# Substitutions in a nanobody against a Bradyrhizobium DUF2158 domain-containing protein

Target, a DUF2158 domain-containing protein from Bradyrhizobium: MELKAGDIVMLKSGGQPLTVADVKGDDVICLWMGAEGDLFRETLPLAVLEHLEELDDEDEDEDDEDEE

Starting nanobody (numbered sequentially, not by an antibody scheme): EVQLLESGGGEVQPGGSLRLSCAASGFTGLVSIESWYRQAPGKQREWVSTILNGRYPTYAESVKGRFTISRDNAKNTLYLQMSSLRAEDTAVYYCAKILFYEDSDSGEIKDALYWGQGTLVTVKP

Structure prediction before any mutation:
């Protein structure tokens, strides 16, 4: 799974979607807005995130084609 | 300069419908999070709806099934279609957007949160 700024992700445990601001190795800087409109910024491990591309489904086949 | 301009507010009877618009200008970067918030007199601002990348809508429980968030990419305009309006929906509605750009001096990705000025929705008792 490769992430870039602007991508939409979700914790594998669930919750609200997050947007990627930057990727530093295995550290992903994520943003979201709170219930009162505050901007939250948190660094999360790549291993706990999944890429949220569409409401119906993720596009998993393209990730399988990436070089590691 | 980035500007967010809301429109579409007004007075409506209970059970009526309105569509709010939020047009963005002066922006050439990446738009990732677009949201509607509202604030009734004497209350805290509360989240109403968010759309991510123009594709992934989410809603507060109090408006789910009655409000629809959407985006017109060609016009760079965010919408909130409101139906089955109730007196409790009376508030000033604000759009908000998180925009990304790369800072040429540092090379770091920067983010900025922008708010519109608000548009008043009044649902008559």
């Amino acid at each position: 799974m490769e992430l870039k700024a602007g991508d939409i992700v979700m914790l594998k445990s669930g919750g609200q979607p997050l947007t990627v601001a930057d990727v530093k190795g295995d550290d992903v800087i994520c943003l979201w807005m709170g219930a009162e409109g505050d901007l939250f910024r948190e660094t999360l491990p790549l291993a706990v995130l999944e890429h949220l591309e569409e409401l119906d489904d993720e596009d998993e086949d393209e990730d399988d084609e990436d070089e590691e | 300069e980035v500007q967010l301009l809301e429109s579409g507010g007004g007075e409506v009877q209970p059970g009526g419908s309105l569509r709010l618009s939020c047009a963005a200008s002066g922006f050439t970067g990446l738009v990732s999070i677009e949201s509607w918030y509202r604030q009734a007199p004497g209350k805290q601002r509360e989240w109403v709806s968010t759309i991510l990348n123009g594709r992934y809508p989410t809603y507060a429980e109090s408006v789910k099934g009655r409000f629809t968030i959407s985006r017109d990419n060609a016009k760079n305009t965010l919408y909130l279609q409101m139906s089955s309006l109730r007196a409790e929906d009376t508030a000033v509605y604000y759009c908000a957007k998180i925009l990304f750009y790369e800072d040429s001096d540092s090379g770091e990705i920067k983010d900025a949160l922008y708010w519109g000025q608000g548009t008043l929705v009044t649902v008559k008792p």

All structures and binding effects described here are computed rather than measured.

## Leu30Asp and Tyr56Asn

Predicted affinity for the Leu30Asp/Tyr56Asn variant falls sharply. In the starting binder, Tyr56 of CDR2 lies along target residues Leu52 to Leu55 and hydrogen-bonds to their backbone, while Leu30 of CDR1 only grazes target Ala5 and Gly6. Losing the ring may be the greater cost, but the variant cannot be placed reliably and neither substitution is isolated.

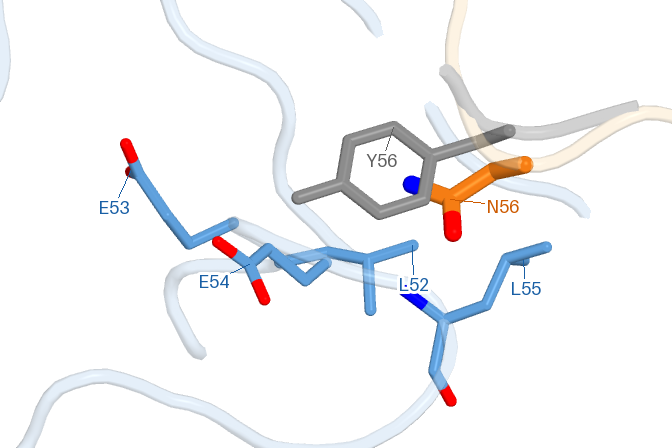
Tyr56Asn overlaid on the earlier pose, with the old side chain gray, the new one orange and target Leu52 to Leu55 blue. The close-ups each come from a single predicted structure, whose polar contacts are dashed; the text follows the consensus of the predictions, so the two can differ.

## Tyr56Lys and Leu113Asn

The Tyr56Lys/Leu113Asn variant is expected to bind far more weakly than the incumbent, still the starting design. Besides removing the tyrosine, it puts a polar amide in CDR3 where Leu113 meets target Met33 and Leu39. No dependable pose emerges, and lost hydrophobic contact at either site could be responsible.

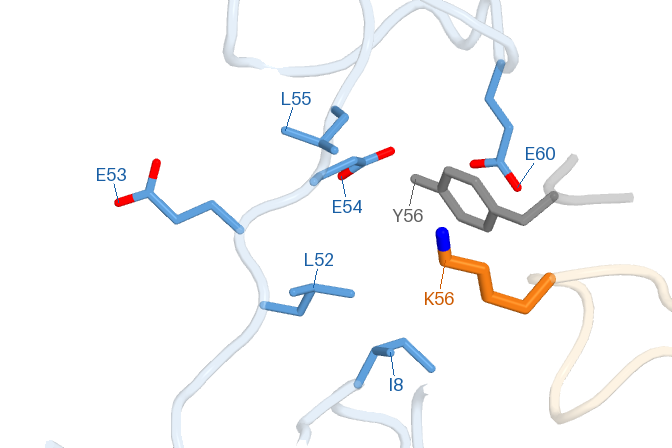
Tyr56Lys beside target Ile8 and Leu52 to Leu55.

## Leu30Tyr and Arg55Gln

Leu30Tyr with Arg55Gln leaves predicted binding essentially unchanged. Tyr30 rests against target Ala5, which leucine only brushes, while Gln55 in CDR2 gives up arginine's marginal contact with target Glu54 and Leu55. Both changes appear peripheral in this pose, and neither is kept.

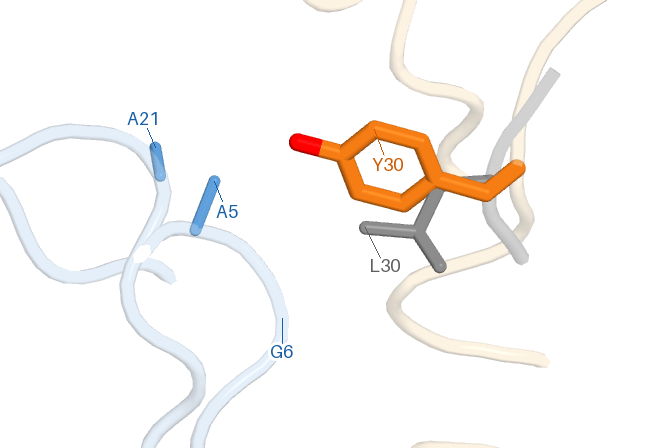
Leu30Tyr near target Ala5, Gly6 and Ala21.

## Ile98Val and Phe100Val

With Ile98Val and Phe100Val in CDR3, the binder is predicted to grip the target better, and this variant becomes the incumbent. Val98 preserves contact with target Met33 and Leu39. Val100 keeps target Ala21 but gives up Gly6, Thr19 and Leu31.

Elsewhere, binder Ile33 gains target Leu31, and binder Tyr56 gains target Ile8 and Pro17, although binder Ser32 loses its hydrogen bond to target Thr19. The smaller side chains may together let neighboring loops settle closer.

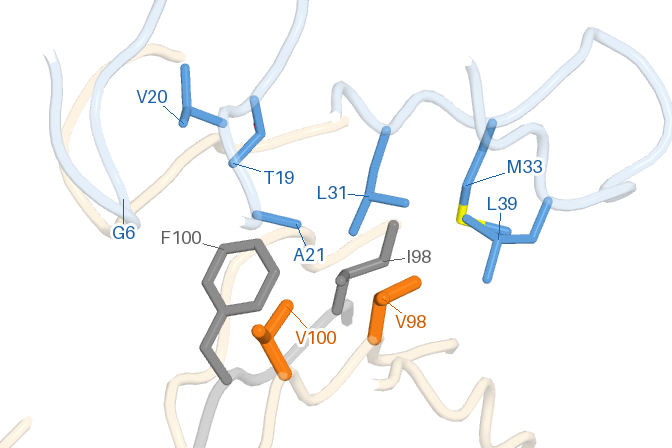
Ile98Val and Phe100Val with target Thr19, Ala21, Leu31, Met33 and Leu39.

## Ser35Ala and Ile109Pro

Predicted affinity for the Ser35Ala/Ile109Pro variant stays about the same, so the incumbent stands. Either residue at CDR1 position 35 only skims target Met33. In CDR3, Pro109 retains target Asp22 but loses Ala21 and a backbone hydrogen bond to Arg41. New hydrogen bonds from binder Ser32 and Arg55 may compensate.

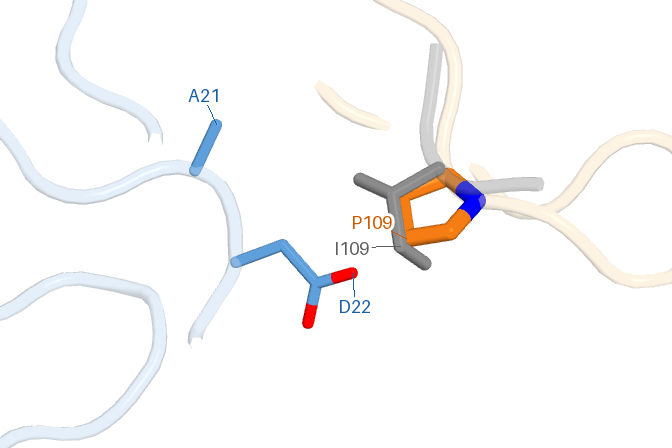
Ile109Pro beside target Ala21 and Asp22.

## Ala96Phe and Val100Phe

The Ala96Phe/Val100Phe variant is expected to bind much more weakly than the incumbent. In the incumbent's CDR3, Ala96 lightly touches target Met33 and Val100 meets target Ala21; the variant has no reliable pose. Because the starting design accommodates Phe100, crowding at position 96 is the likelier cause, though it is not tested alone.

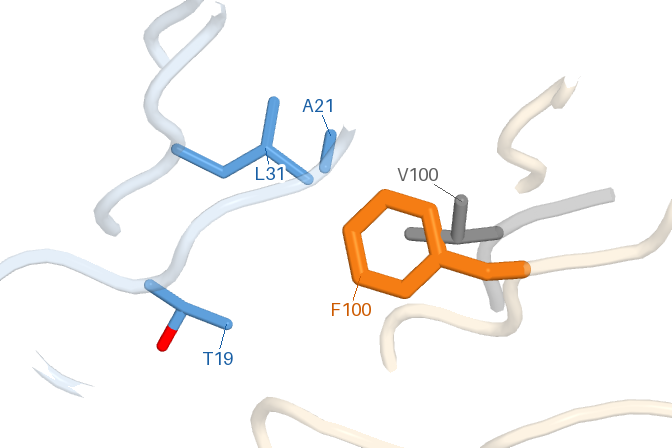
Val100Phe overlaid on the earlier pose, with target Thr19, Ala21 and Leu31.

## Asn53Ser

Asn53Ser makes modelled binding stronger and is carried forward. This CDR2 residue keeps its hydrogen bond to the backbone of target Gly6, while asparagine's contact with target Ile8 drops away in this model. Serine may supply the same polar link with less crowding.

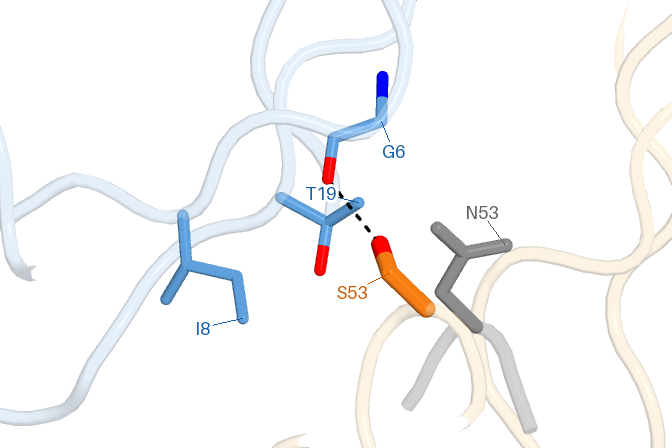
Asn53Ser near target Gly6, Ile8 and Thr19.

## Ser32Asn and Arg55Ala

With Ser32Asn and Arg55Ala, the binder's predicted grip is worse. In the incumbent, Arg55 hydrogen-bonds to the backbone of target Gly6 and leans on target Ile8, and alanine does neither. Asn32 in CDR1 also loses serine's faint contact with target Thr19 and Leu31, so either substitution may contribute.

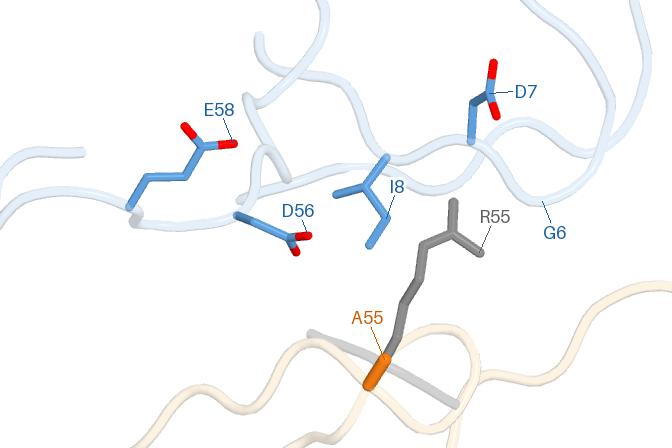
Arg55Ala with target Gly6, Asp7 and Ile8.

## Leu52Met and Ile109Lys

Computed affinity for the Leu52Met/Ile109Lys variant holds roughly level, and neither substitution is retained. Met52 in CDR2 keeps target Ile8 and Pro17 and extends to Leu18 and Thr19. Lys109, like isoleucine, touches target Asp22, without forming a salt bridge. A wider footprint thus need not improve the prediction.

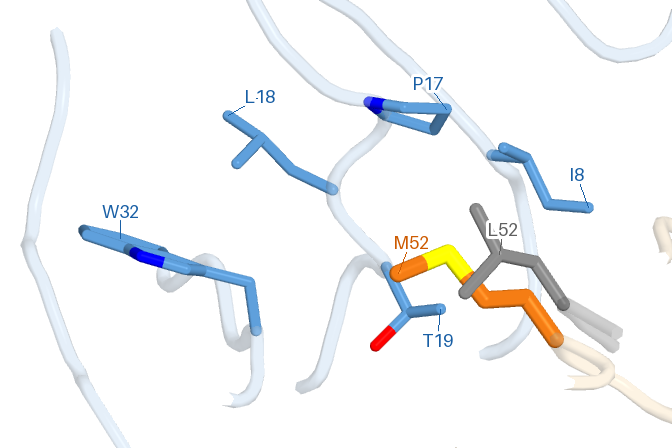
Leu52Met among target Ile8, Pro17, Leu18 and Thr19.

## Ser32Asn and Val98Pro

The Ser32Asn/Val98Pro variant is expected to bind on par with the incumbent, which stays. Asn32 makes no persistent contact, and Pro98 keeps target Leu39 but loses Met33. Other contacts shift in both directions, and gains such as binder Val31 meeting target Ala5 and Thr19 may offset the losses.

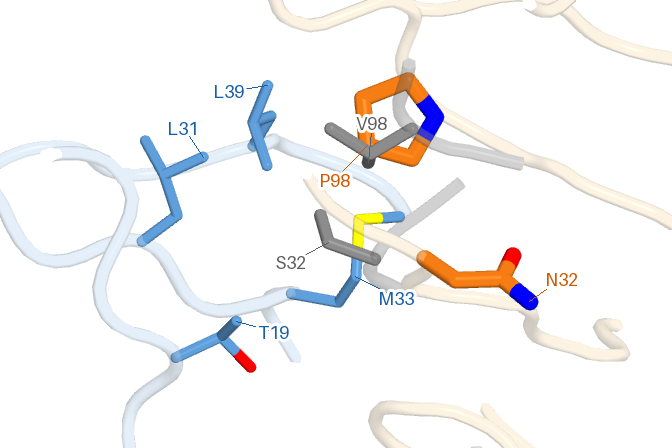
Val98Pro and Ser32Asn with target Thr19, Leu31, Met33 and Leu39.

## Leu52Ile

Leu52Ile makes predicted binding weaker. Both isomers contact target Ile8 and Pro17, and binder Ser53 even gains a hydrogen bond to target Thr19, so the contacts do not explain the result. Branching next to the backbone, absent from leucine and methionine, may suit this CDR2 position poorly.

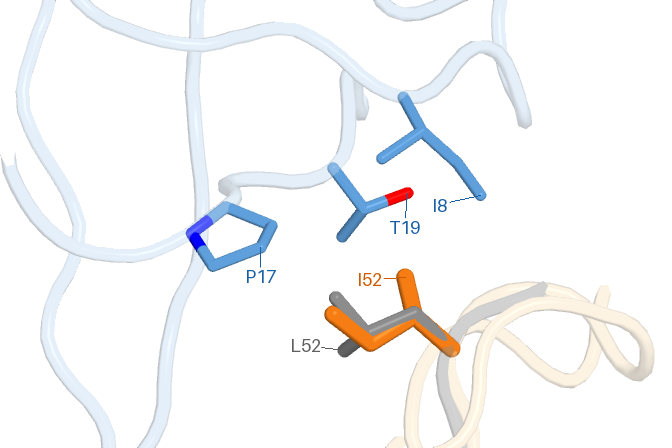
Leu52Ile, with the old binder overlaid on the new pose, near target Ile8, Pro17 and Thr19.

## Gly54Ala and Asp111Glu

With Gly54Ala and Asp111Glu, the binder is expected to hold the target more tightly, and both substitutions join the incumbent. Glu111 in CDR3 keeps aspartate's salt bridge to target Arg41 and its contact with Leu31, and now also lies against target Leu39 and Arg41. Its extra methylene plausibly provides the reach. Position 54 in CDR2 has no stable contact before or after, but alanine could stiffen the loop, so credit cannot be assigned.

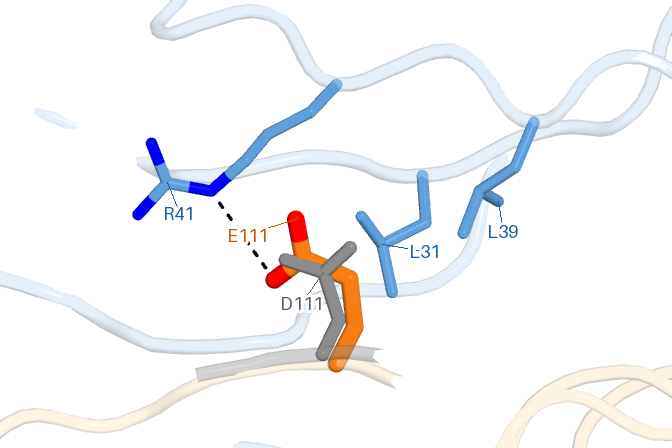
Asp111Glu with target Leu31, Leu39 and Arg41.

## Ser32Asn

Predicted affinity for the variant carrying Ser32Asn alone goes down. In the incumbent, Ser32 hydrogen-bonds to target Thr19. Asparagine keeps that bond and adds another to the backbone of target Val20, but binder Leu30 loses target Ala5. The larger residue may displace CDR1, a cost that the earlier pairing with Val98Pro could have masked.

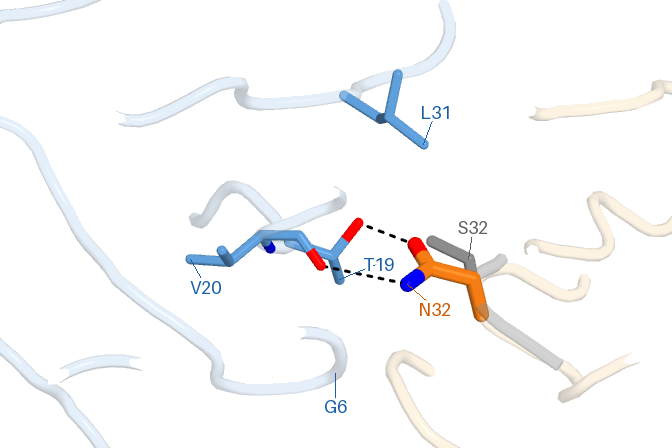
Ser32Asn near target Gly6, Thr19, Val20 and Leu31.

## Ser53Lys and Thr58Phe

The Ser53Lys/Thr58Phe variant is predicted to bind more weakly than the incumbent. Lys53 touches target Ile8, as serine now does, but loses the hydrogen bond to the target Gly6 backbone. Phe58 engages target Pro17 more fully than threonine, while binder Tyr56 loses that contact and binder Arg55 loses target Gly6 and Ile8. The combined bulk appears to unsettle CDR2.

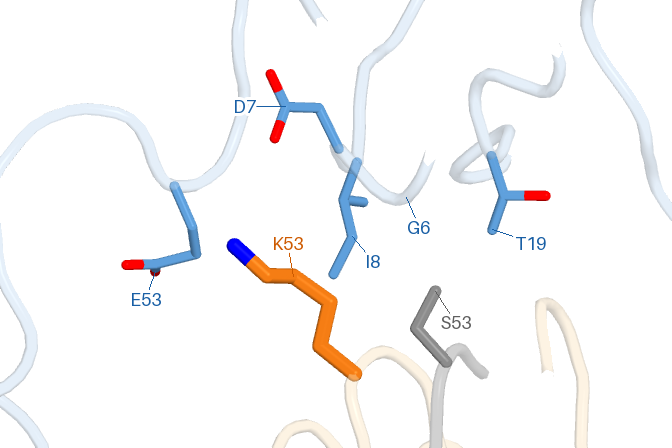
Ser53Lys near target Gly6, Asp7, Ile8 and Thr19.

## Leu52Arg and Tyr56Phe

Leu52Arg with Tyr56Phe weakens modelled binding. Both positions keep target Ile8 and Pro17; binder Arg52 loses target Thr19, whereas Phe56 adds the target's Leu52 and Leu55. Binder Ser32 and Arg55 also lose their hydrogen bonds. A charge against a nonpolar patch is a plausible cause, but the missing tyrosine hydroxyl may matter too.

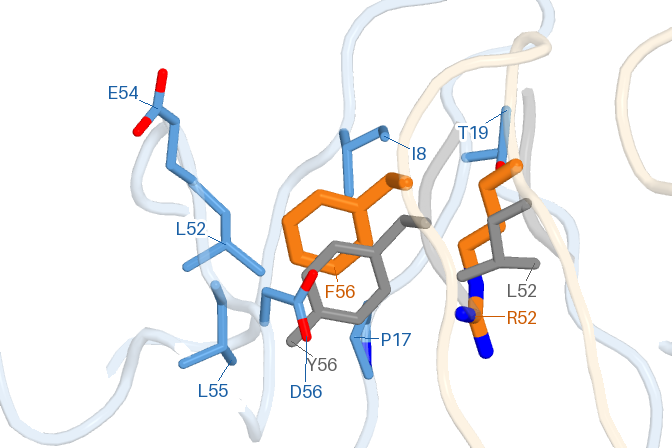
Leu52Arg and Tyr56Phe with target Ile8, Pro17, Thr19, Leu52 and Leu55.

## Ile33Tyr

With Ile33Tyr in CDR1, the binder is predicted to grip less well. Tyrosine retains target Leu31, Trp32 and Met33, adds Thr19, and hydrogen-bonds to the target backbone at Thr19 and Leu31. However, binder framework residue Trp115 loses target Met33, suggesting that the ring gains its contacts at the expense of the surrounding fit.

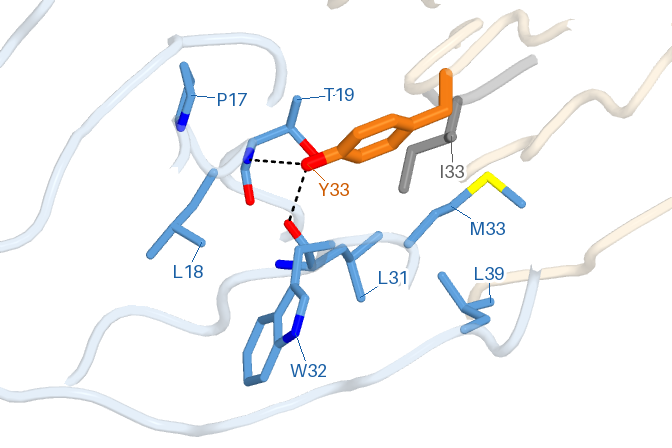
Ile33Tyr among target Thr19, Leu31, Trp32 and Met33.

## Ser32Gly

Predicted affinity for the Ser32Gly variant drops. Glycine bonds to target Thr19 through its backbone in place of serine's side chain, and binder Leu52 loses contact with that threonine. The absent hydroxyl or a more flexible CDR1 could account for the decline.

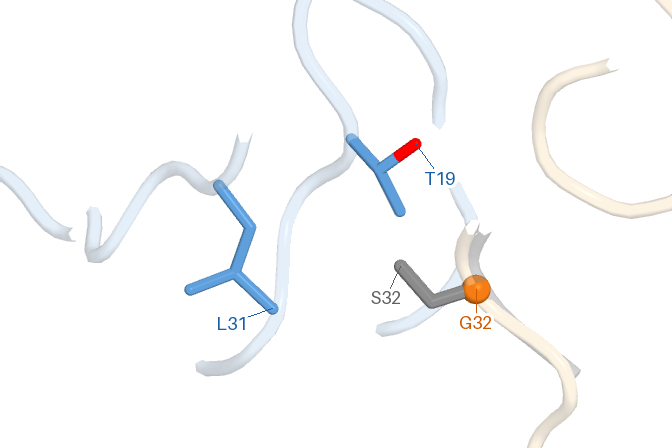
Ser32Gly beside target Thr19 and Leu31.

## The final design and what the target favors

The best design carries Asn53Ser, Gly54Ala, Ile98Val, Phe100Val and Asp111Glu. It is predicted to bind far better than the start, and its interface is modelled with moderate confidence.

Final sequence: EVQLLESGGGEVQPGGSLRLSCAASGFTGLVSIESWYRQAPGKQREWVSTILSARYPTYAESVKGRFTISRDNAKNTLYLQMSSLRAEDTAVYYCAKVLVYEDSDSGEIKEALYWGQGTLVTVKP

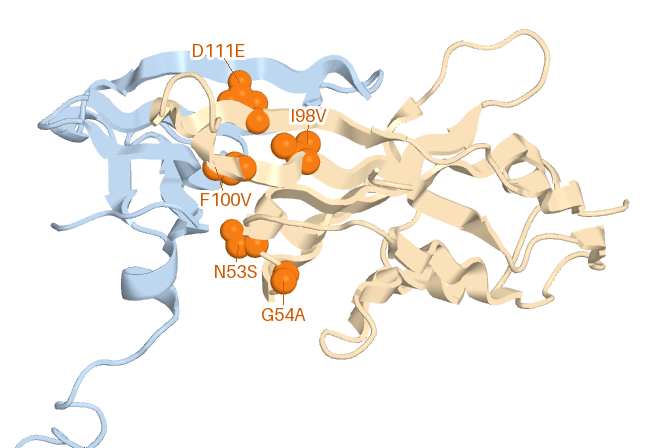
The final complex, with the target pale blue, the binder pale orange and side chains that differ from the start as orange spheres.

The predictions favor hydrophobic cover for target Leu31, Met33 and Leu39, supplied by binder Ile33, Val98, Leu113 and Trp115. Framework residues Tyr37, Arg45 and Trp47, never varied here, hydrogen-bond to the target backbone from Gly34 to Glu36. In CDR3, the preferred combination has compact valines at 98 and 100 and a glutamate at 111 facing target Arg41, the last assessed only alongside binder Ala54.

Around target Gly6, Ile8, Pro17 and Thr19, the models favor small hydrogen-bonding serines at binder positions 32 and 53, with leucine or perhaps methionine at 52, arginine at 55 and tyrosine at 56.

They disfavor asparagine or glycine at 32, tyrosine at 33 and isoleucine at 52. Paired substitutions also caution against bulk at 53 or 96, charge at 52, a polar residue at 113 and loss of the ring at 56. Side chains that preserve their neighbors' contacts generally fare better in these predictions than those that add contacts while disturbing others.